Client: Which surface of the target, a bacterial toxin 30 domain-containing protein from Bacilli, does this nanobody cover?

Target sequence: MSRIPKEANKRVLTPQPGKVTEGFEYTWKTSEGAKMTVRVHGPDASAPAGSNAANDWVVRVQQGKKYLDPISGEFQPPGISRPNSEFYNEELINNTNIPIQAPKK

Starting nanobody: QVQLQESGGGLVQAGGSLRLSCAASGSIDGFVKLGWYRQAPGKLRELVAAIMINGRTYYADSVKGRFTISRDNAKNTVYLQMNSLKAEDTAVYYCNAWLYEDPLVYDYWGQGTQVTVSS

Structure prediction before any mutation:
């Protein structure tokens, strides 16, 4: 069992009509100084059709610039999301937006 | 706390079928990932199959077309249907589950069930 630290900074995402309208984000630093981000948001109307982010509430876990892939259990390099990067991978990008049950109010 | 208990393992001849079950002690409705891993003697534990909360499934290449993962939320159970079994499928099979409950993340494992495929 893991916990987002009580000292993490929590912010509510600014609603953006036609994109993400609900969500929140936690940020903190590990004892080694790495920035951790846990970002939770509702369906993003601007995300690619059929993607996790377009259809679902999702969580994304970030360590530094890397995103967690829940299938492999490994953090993926930041270039997977940039089309001109050698690491670009649309399936991995989709996997890093991890579908969750919608949060209770 | 959720406990996971596997069942359905056993001895089967090559070409045969088995259905593994993983019963959870509580609701699985909110589980982000439910999966099956396996470990053969002298080898690393490997992912066999996973089903995400949104219904997407993933399979190891070695089992695609032969194994099917499914979930029954009303019974709090996840299944692995294993068809066309081969000797190399012999392993201990583990049920795994991920749960996100803000601010907590839970990673649950069962104790394993032995599958032995005889030639």
């Amino acid at each position: 069992m893991s916990r987002i630290p009580k000292e993490a900074n929590k912010r509510v995402l600014t609603p953006q009509p036609g994109k993400v309208t609900e969500g929140f984000e936690y940020t903190w630093k590990t004892s080694e100084g790495a920035k951790m981000t846990v970002r939770v948001h509702g369906p993003d109307a601007s995300a690619p059709a059929g993607s996790n982010a377009a259809n679902d509430w999702v969580v994304r876990v970030q360590q530094g610039k890397k995103y967690l892939d829940p299938i492999s259990g490994e953090f993926q390099p930041p270039g997977i999301s940039r089309p001109n990067s050698e690491f670009y991978n649309e399936e991995l990008i989709n996997n890093t937006n991890i579908p969750i049950q919608a949060p209770k109010k | 706390q959720v406990q996971l208990q596997e069942s359905g393992g056993g001895l089967v001849q090559a070409g045969g079928s088995l259905r593994l079950s993983c019963a959870a002690s509580g609701s699985i409705d909110g589980f982000v990932k439910l999966g099956w891993y396996r470990q053969a003697p002298g080898k690393l534990r490997e992912l066999v199959a996973a089903i995400m909360i949104n219904g997407r499934t993933y399979y190891a290449d070695s089992v695609k077309g032969r194994f099917t993962i499914s979930r029954d939320n009303a019974k709090n159970t996840v299944y692995l249907q294993m068809n066309s079994l081969k000797a190399e499928d012999t392993a201990v099979y583990y049920c795994n589950a991920w749960l996100y409950e803000d601010p907590l993340v839970y990673d649950y494992w069962g104790q394993g069930t032995q599958v032995t495929v005889s030639s």

Consultant: Its CDR3 loop lies along the target's N-terminal residues M1 to I4 and reaches strand residues F24, Y26 and V40. CDR2 covers the loops around I71 and P99. Numbering runs sequentially along each chain, without an antibody scheme. All structures here are computed, and every binding change is a prediction rather than a measurement.

Client: Will W98F in CDR3 let the binder engage the target more strongly?

Consultant: Yes, the prediction is stronger binding, so this becomes the current lead. Both rings rest against target L68, while binder Y100 gains target V59, and binder V105 gains M1 and I4. The smaller ring may let the loop settle closer.

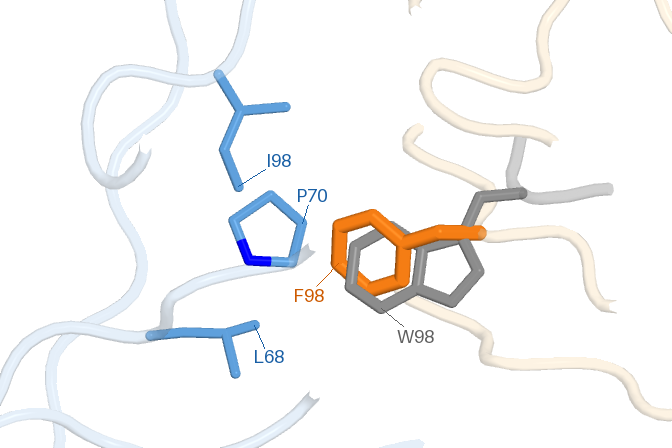
W98F near target L68, P70 and I98, with the old side chain gray, the new one orange and target residues blue. The close-ups each come from a single predicted structure, whose polar contacts are dashed; a bond that most other predictions lack is treated as absent in the text.

Client: D107R in CDR3: keep or toss, binding-wise?

Consultant: Either, as predicted binding is about the same, so the lead retains D107. The aspartate only grazes target M1. Arginine reaches the backbone of target G73 with a hydrogen bond, which may simply replace one with water.

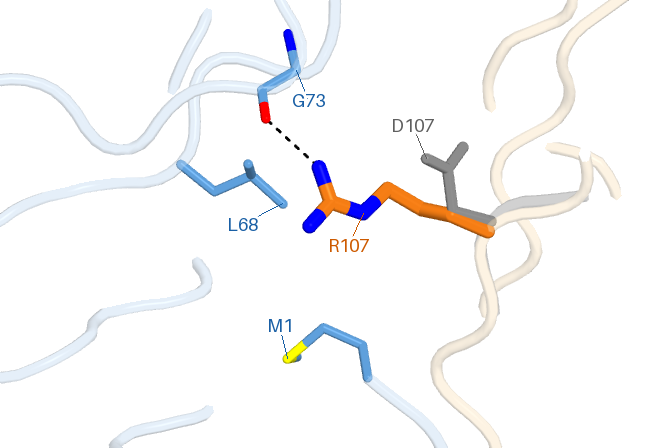
D107R with target M1, L68 and G73.

Client: How does the CDR3 variant P103L stack up against the current lead?

Consultant: Far behind it in predicted binding. Leucine preserves the backbone hydrogen bond to target I4 and trades packing on R3 for I4 and Y26. However, binder D102 loses its hydrogen bond and packing with Y26. Proline's rigid ring probably holds this turn in shape.

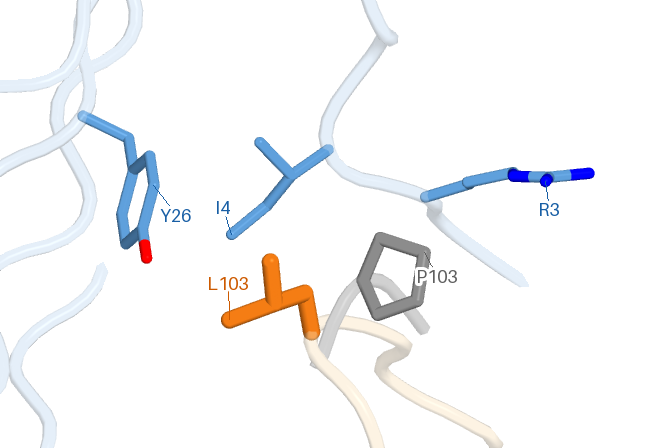
P103L with target R3, I4 and Y26.

Client: Will F31Y in CDR1 strengthen binding?

Consultant: No, it is predicted to weaken it, so F31 stays. Neither side chain makes a lasting contact with the target, and the contacts don't explain the drop.

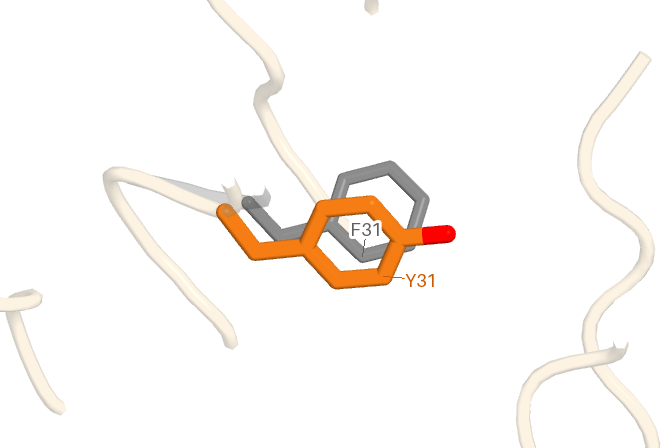
F31Y, with no target residue close enough to draw.

Client: Y100F with V105F, both in CDR3: keep or toss?

Consultant: Keep; modelled binding improves, and both join the lead. Binder F100 touches target V40, V59 and I100, as tyrosine does. F105 retains the backbone hydrogen bond to target S2 and packing on I4, while giving up M1 for V38 and V61. Those strand valines plausibly welcome a larger nonpolar group, but neither mutation can take the credit alone.

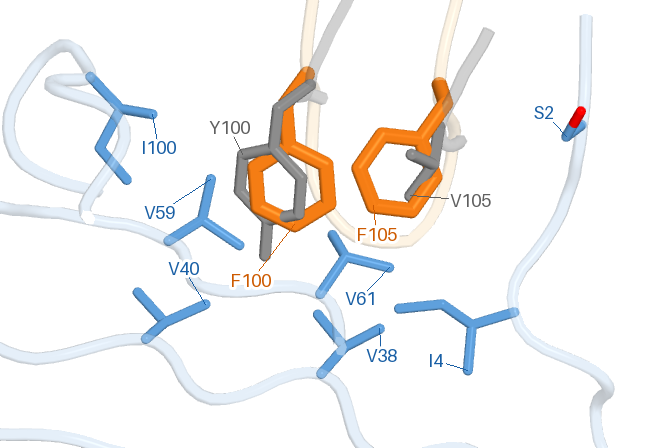
Y100F and V105F with target S2, I4, V38, V40, V59, V61 and I100.

Client: How does I53F in CDR2 compare with the current lead?

Consultant: It comes out ahead in the prediction and is carried forward. Isoleucine and phenylalanine both lie against target P99, I100 and Q101. With the partners unchanged, my inference is that a flat ring covers this stretch better, as aromatics often stack well on proline.

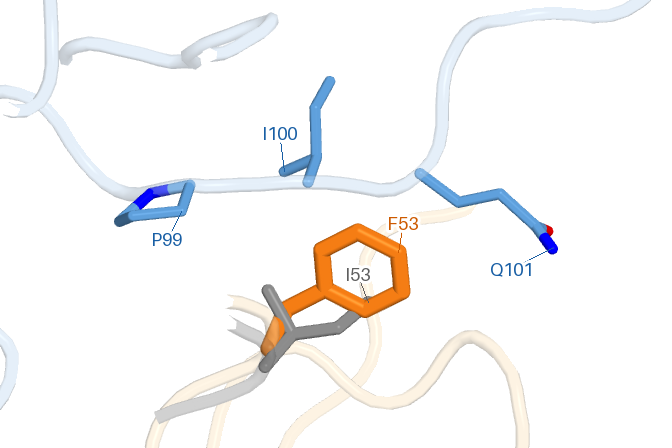
I53F with target P99, I100 and Q101.

Client: Will M52N, next door, let the binder hold on more tightly?

Consultant: No, less tightly by the prediction, so M52 remains. Methionine nestles against target P70 and I71, whereas asparagine leaves them and only brushes target N52 and P99. A short polar amide seems a poor cover for that greasy loop.

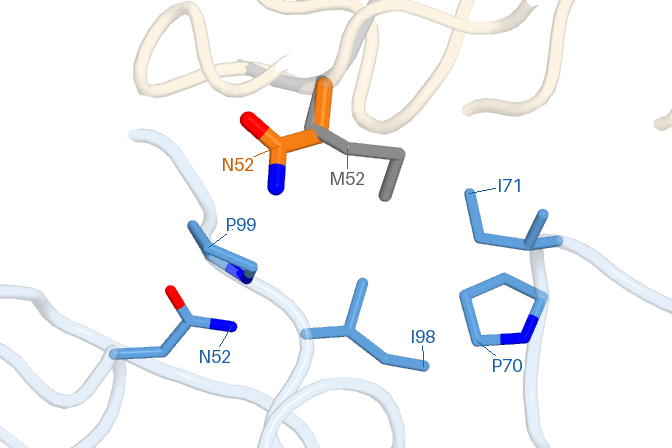
M52N with target N52, P70, I71, I98 and P99.

Client: Y58F in CDR2: keep or toss?

Consultant: Either; computed binding hardly moves, and the lead stays with tyrosine. Phenylalanine still sits against target I71 and N95 but has no hydroxyl to hydrogen-bond with N95. That bond apparently adds little.

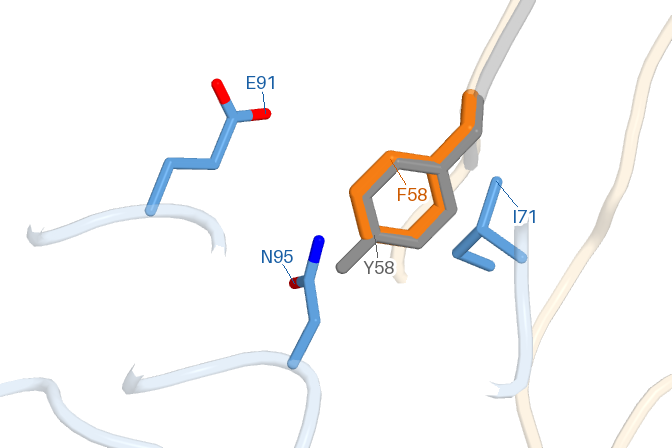
Y58F with target I71, E91 and N95.

Client: Where does F53L stand against the current lead?

Consultant: Behind it in predicted binding, so F53 stays. Leucine meets the same target residues, P99, I100 and Q101. Since isoleucine also trails phenylalanine here, the aromatic face seems to offer something that branched side chains don't.

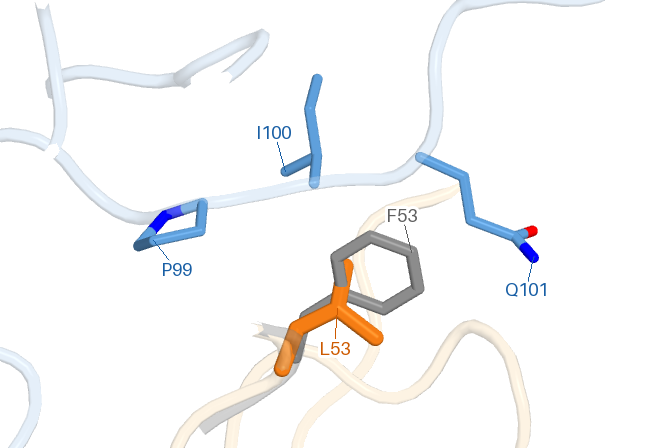
F53L with target P99, I100 and Q101.

Client: Will P103L give stronger binding in the lead as it now stands?

Consultant: No, weaker binding is expected. Leucine shifts from target R3 and I4 to F24 and Y26, and this time the backbone bond to I4 goes. Binder D102 also loses its salt bridge to target K10, its packing on F24 and its hydrogen bond to Y26. Again, proline appears to position its neighbor, so it stays.

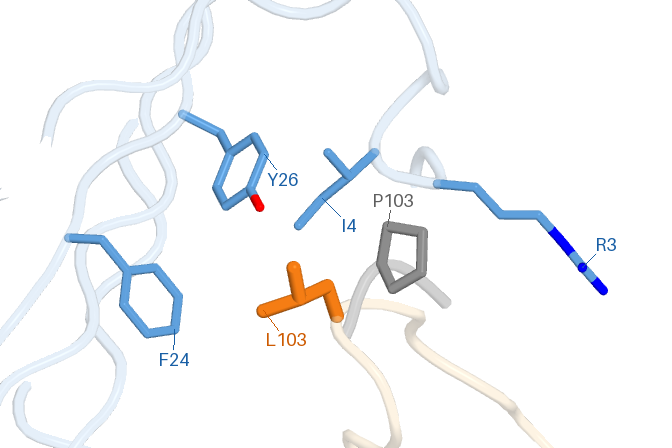
P103L with target R3, I4, F24 and Y26.

Client: F105Q: keep or toss?

Consultant: Toss; predicted binding falls sharply. Glutamine hydrogen-bonds to the backbone of target S2 but gives up the ring's packing on I4, V38 and V61. Binder P103 loses its backbone bond to I4 too. The phenyl ring probably anchors this part of CDR3 in a hydrophobic patch that a polar amide suits poorly.

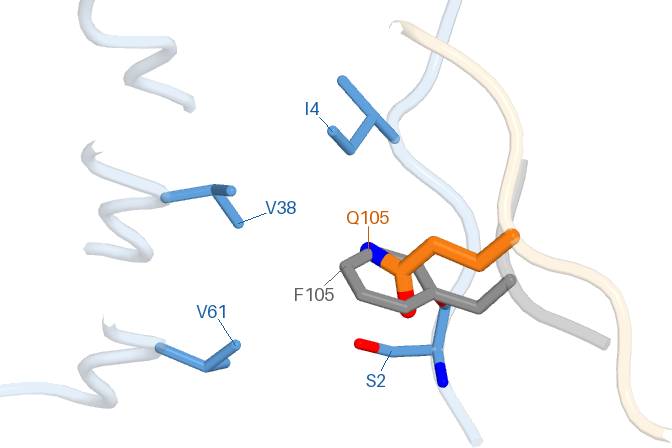
F105Q with target S2, I4, V38 and V61.

Client: How does the variant with Y58R and F105Y stack up?

Consultant: Far behind the current lead in the prediction, so neither mutation is adopted. Binder R58 keeps target I71 and forms a salt bridge with D69, but loses N95. Binder Y105 holds on to target S2 and I4 while leaving V38 and V61. Burying a hydroxyl among valines may be costly, though either mutation could be responsible.

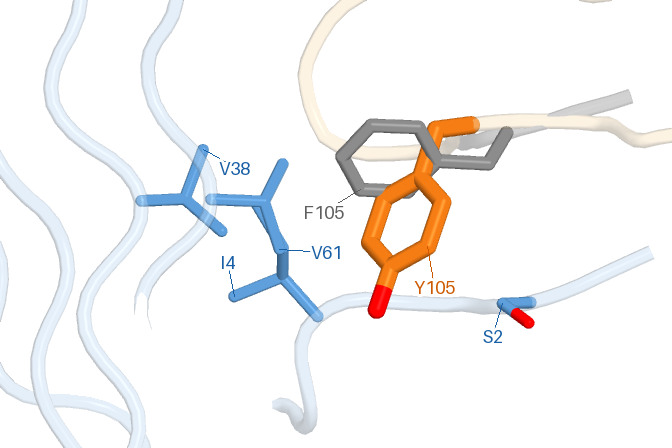
F105Y with target S2, I4, V38 and V61.

Client: Will P103W let the binder engage more strongly?

Consultant: No, modelled binding is weaker, and the lead is unchanged. Tryptophan spreads over target I4, F24, Y26, V38 and V40, but the backbone bond to I4 disappears, as do binder D102's links to K10, F24 and Y26. Broader packing apparently cannot make up for a disturbed turn.

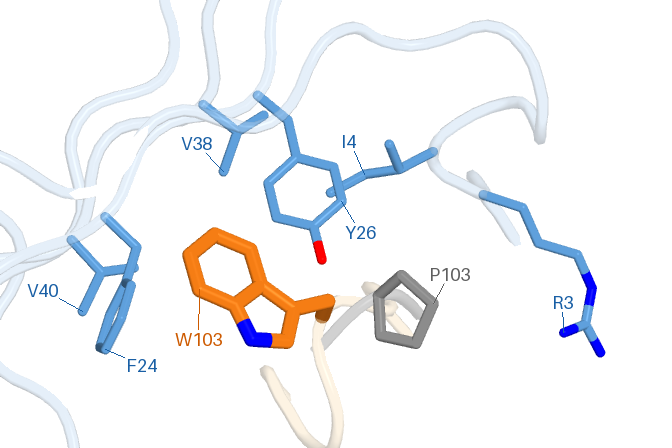
P103W with target R3, I4, F24, Y26, V38 and V40.

Client: Y58T together with F100I: keep or toss?

Consultant: Toss; the predicted loss of binding is large. Binder T58 retains target I71 but no longer reaches N95, and binder I100 retains V59 but loses V40. Each mutation replaces a ring with a shorter branched group, which may leave gaps, but their effects can't be separated.

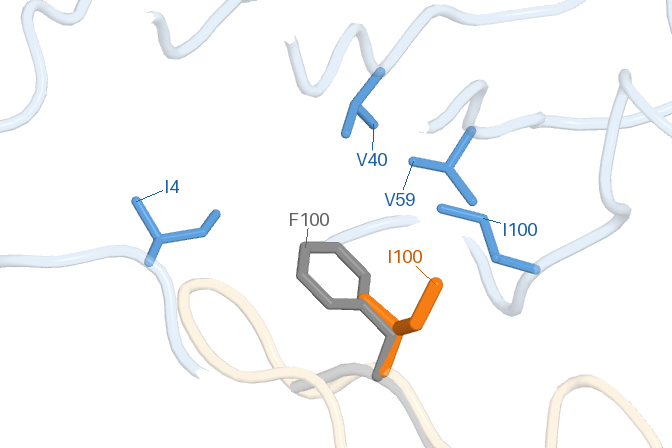
F100I with target I4, V40, V59 and I100.

Client: How does Y106W in CDR3 measure up to the current lead?

Consultant: Roughly level in computed binding, so Y106 stays. Both rings lean on target M1, and the larger one finds no further partner at this end of the chain.

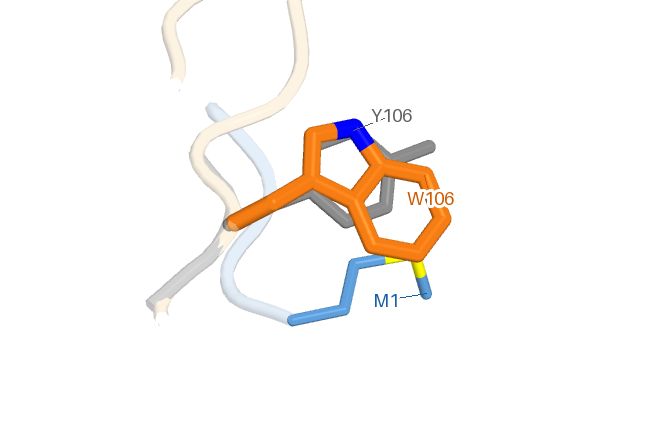
Y106W with target M1.

Client: Will D102R tighten binding?

Consultant: No, it is predicted to loosen it, so D102 is retained. Aspartate pairs with target K10 and hydrogen-bonds to Y26. Arginine still packs against F24 and Y26, but loses that hydrogen bond and puts a positive charge beside the lysine. Repulsion is a likely cause, and binder P103's backbone bond to I4 goes as well.

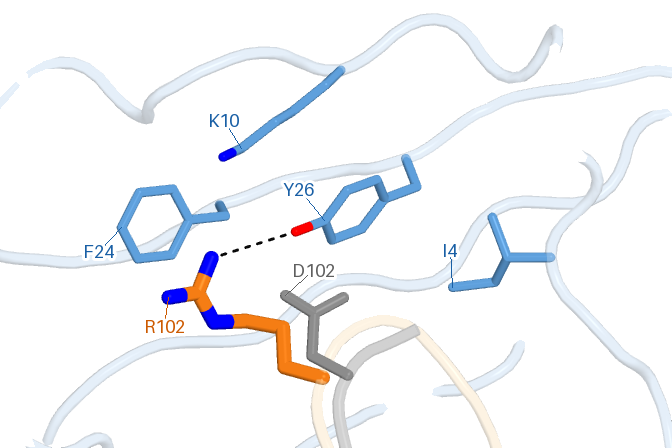
D102R with target I4, K10, F24 and Y26.

Client: Which design is best overall?

Consultant: The one carrying I53F, W98F, Y100F and V105F. It is predicted to bind far better than the starting nanobody, with a confidently modelled interface.

Final sequence: QVQLQESGGGLVQAGGSLRLSCAASGSIDGFVKLGWYRQAPGKLRELVAAIMFNGRTYYADSVKGRFTISRDNAKNTVYLQMNSLKAEDTAVYYCNAFLFEDPLFYDYWGQGTQVTVSS

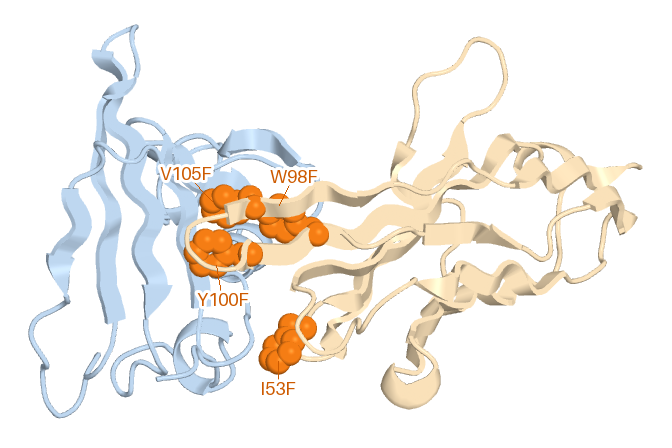
The final complex, with the target pale blue, the binder pale orange and side chains that differ from the start as orange spheres.

Client: So what does this target want from a binder?

Consultant: The predictions favor nonpolar rings on its hydrophobic surfaces: binder F105 against target I4, V38 and V61, F100 against V40 and V59, and F53 along P99 to Q101. The case for F100 rests only on paired mutations. At binder position 98, they prefer phenylalanine to tryptophan.

They also favor an intact CDR3 turn, with P103 and F105 bonded to the target's N-terminal backbone and a negatively charged D102 facing K10 and Y26. In CDR2, nonpolar M52 suits target P70 and I71, while tyrosine and phenylalanine serve about equally at 58. Binder positions 106 and 107 tolerate the swaps tried, without a gain.

What they disfavor is a polar amide at binder 52 or 105, a branched side chain at 53, a positive charge at 102, tyrosine at 31, and trading P103 for something bulkier, even when the replacement touches more of the target.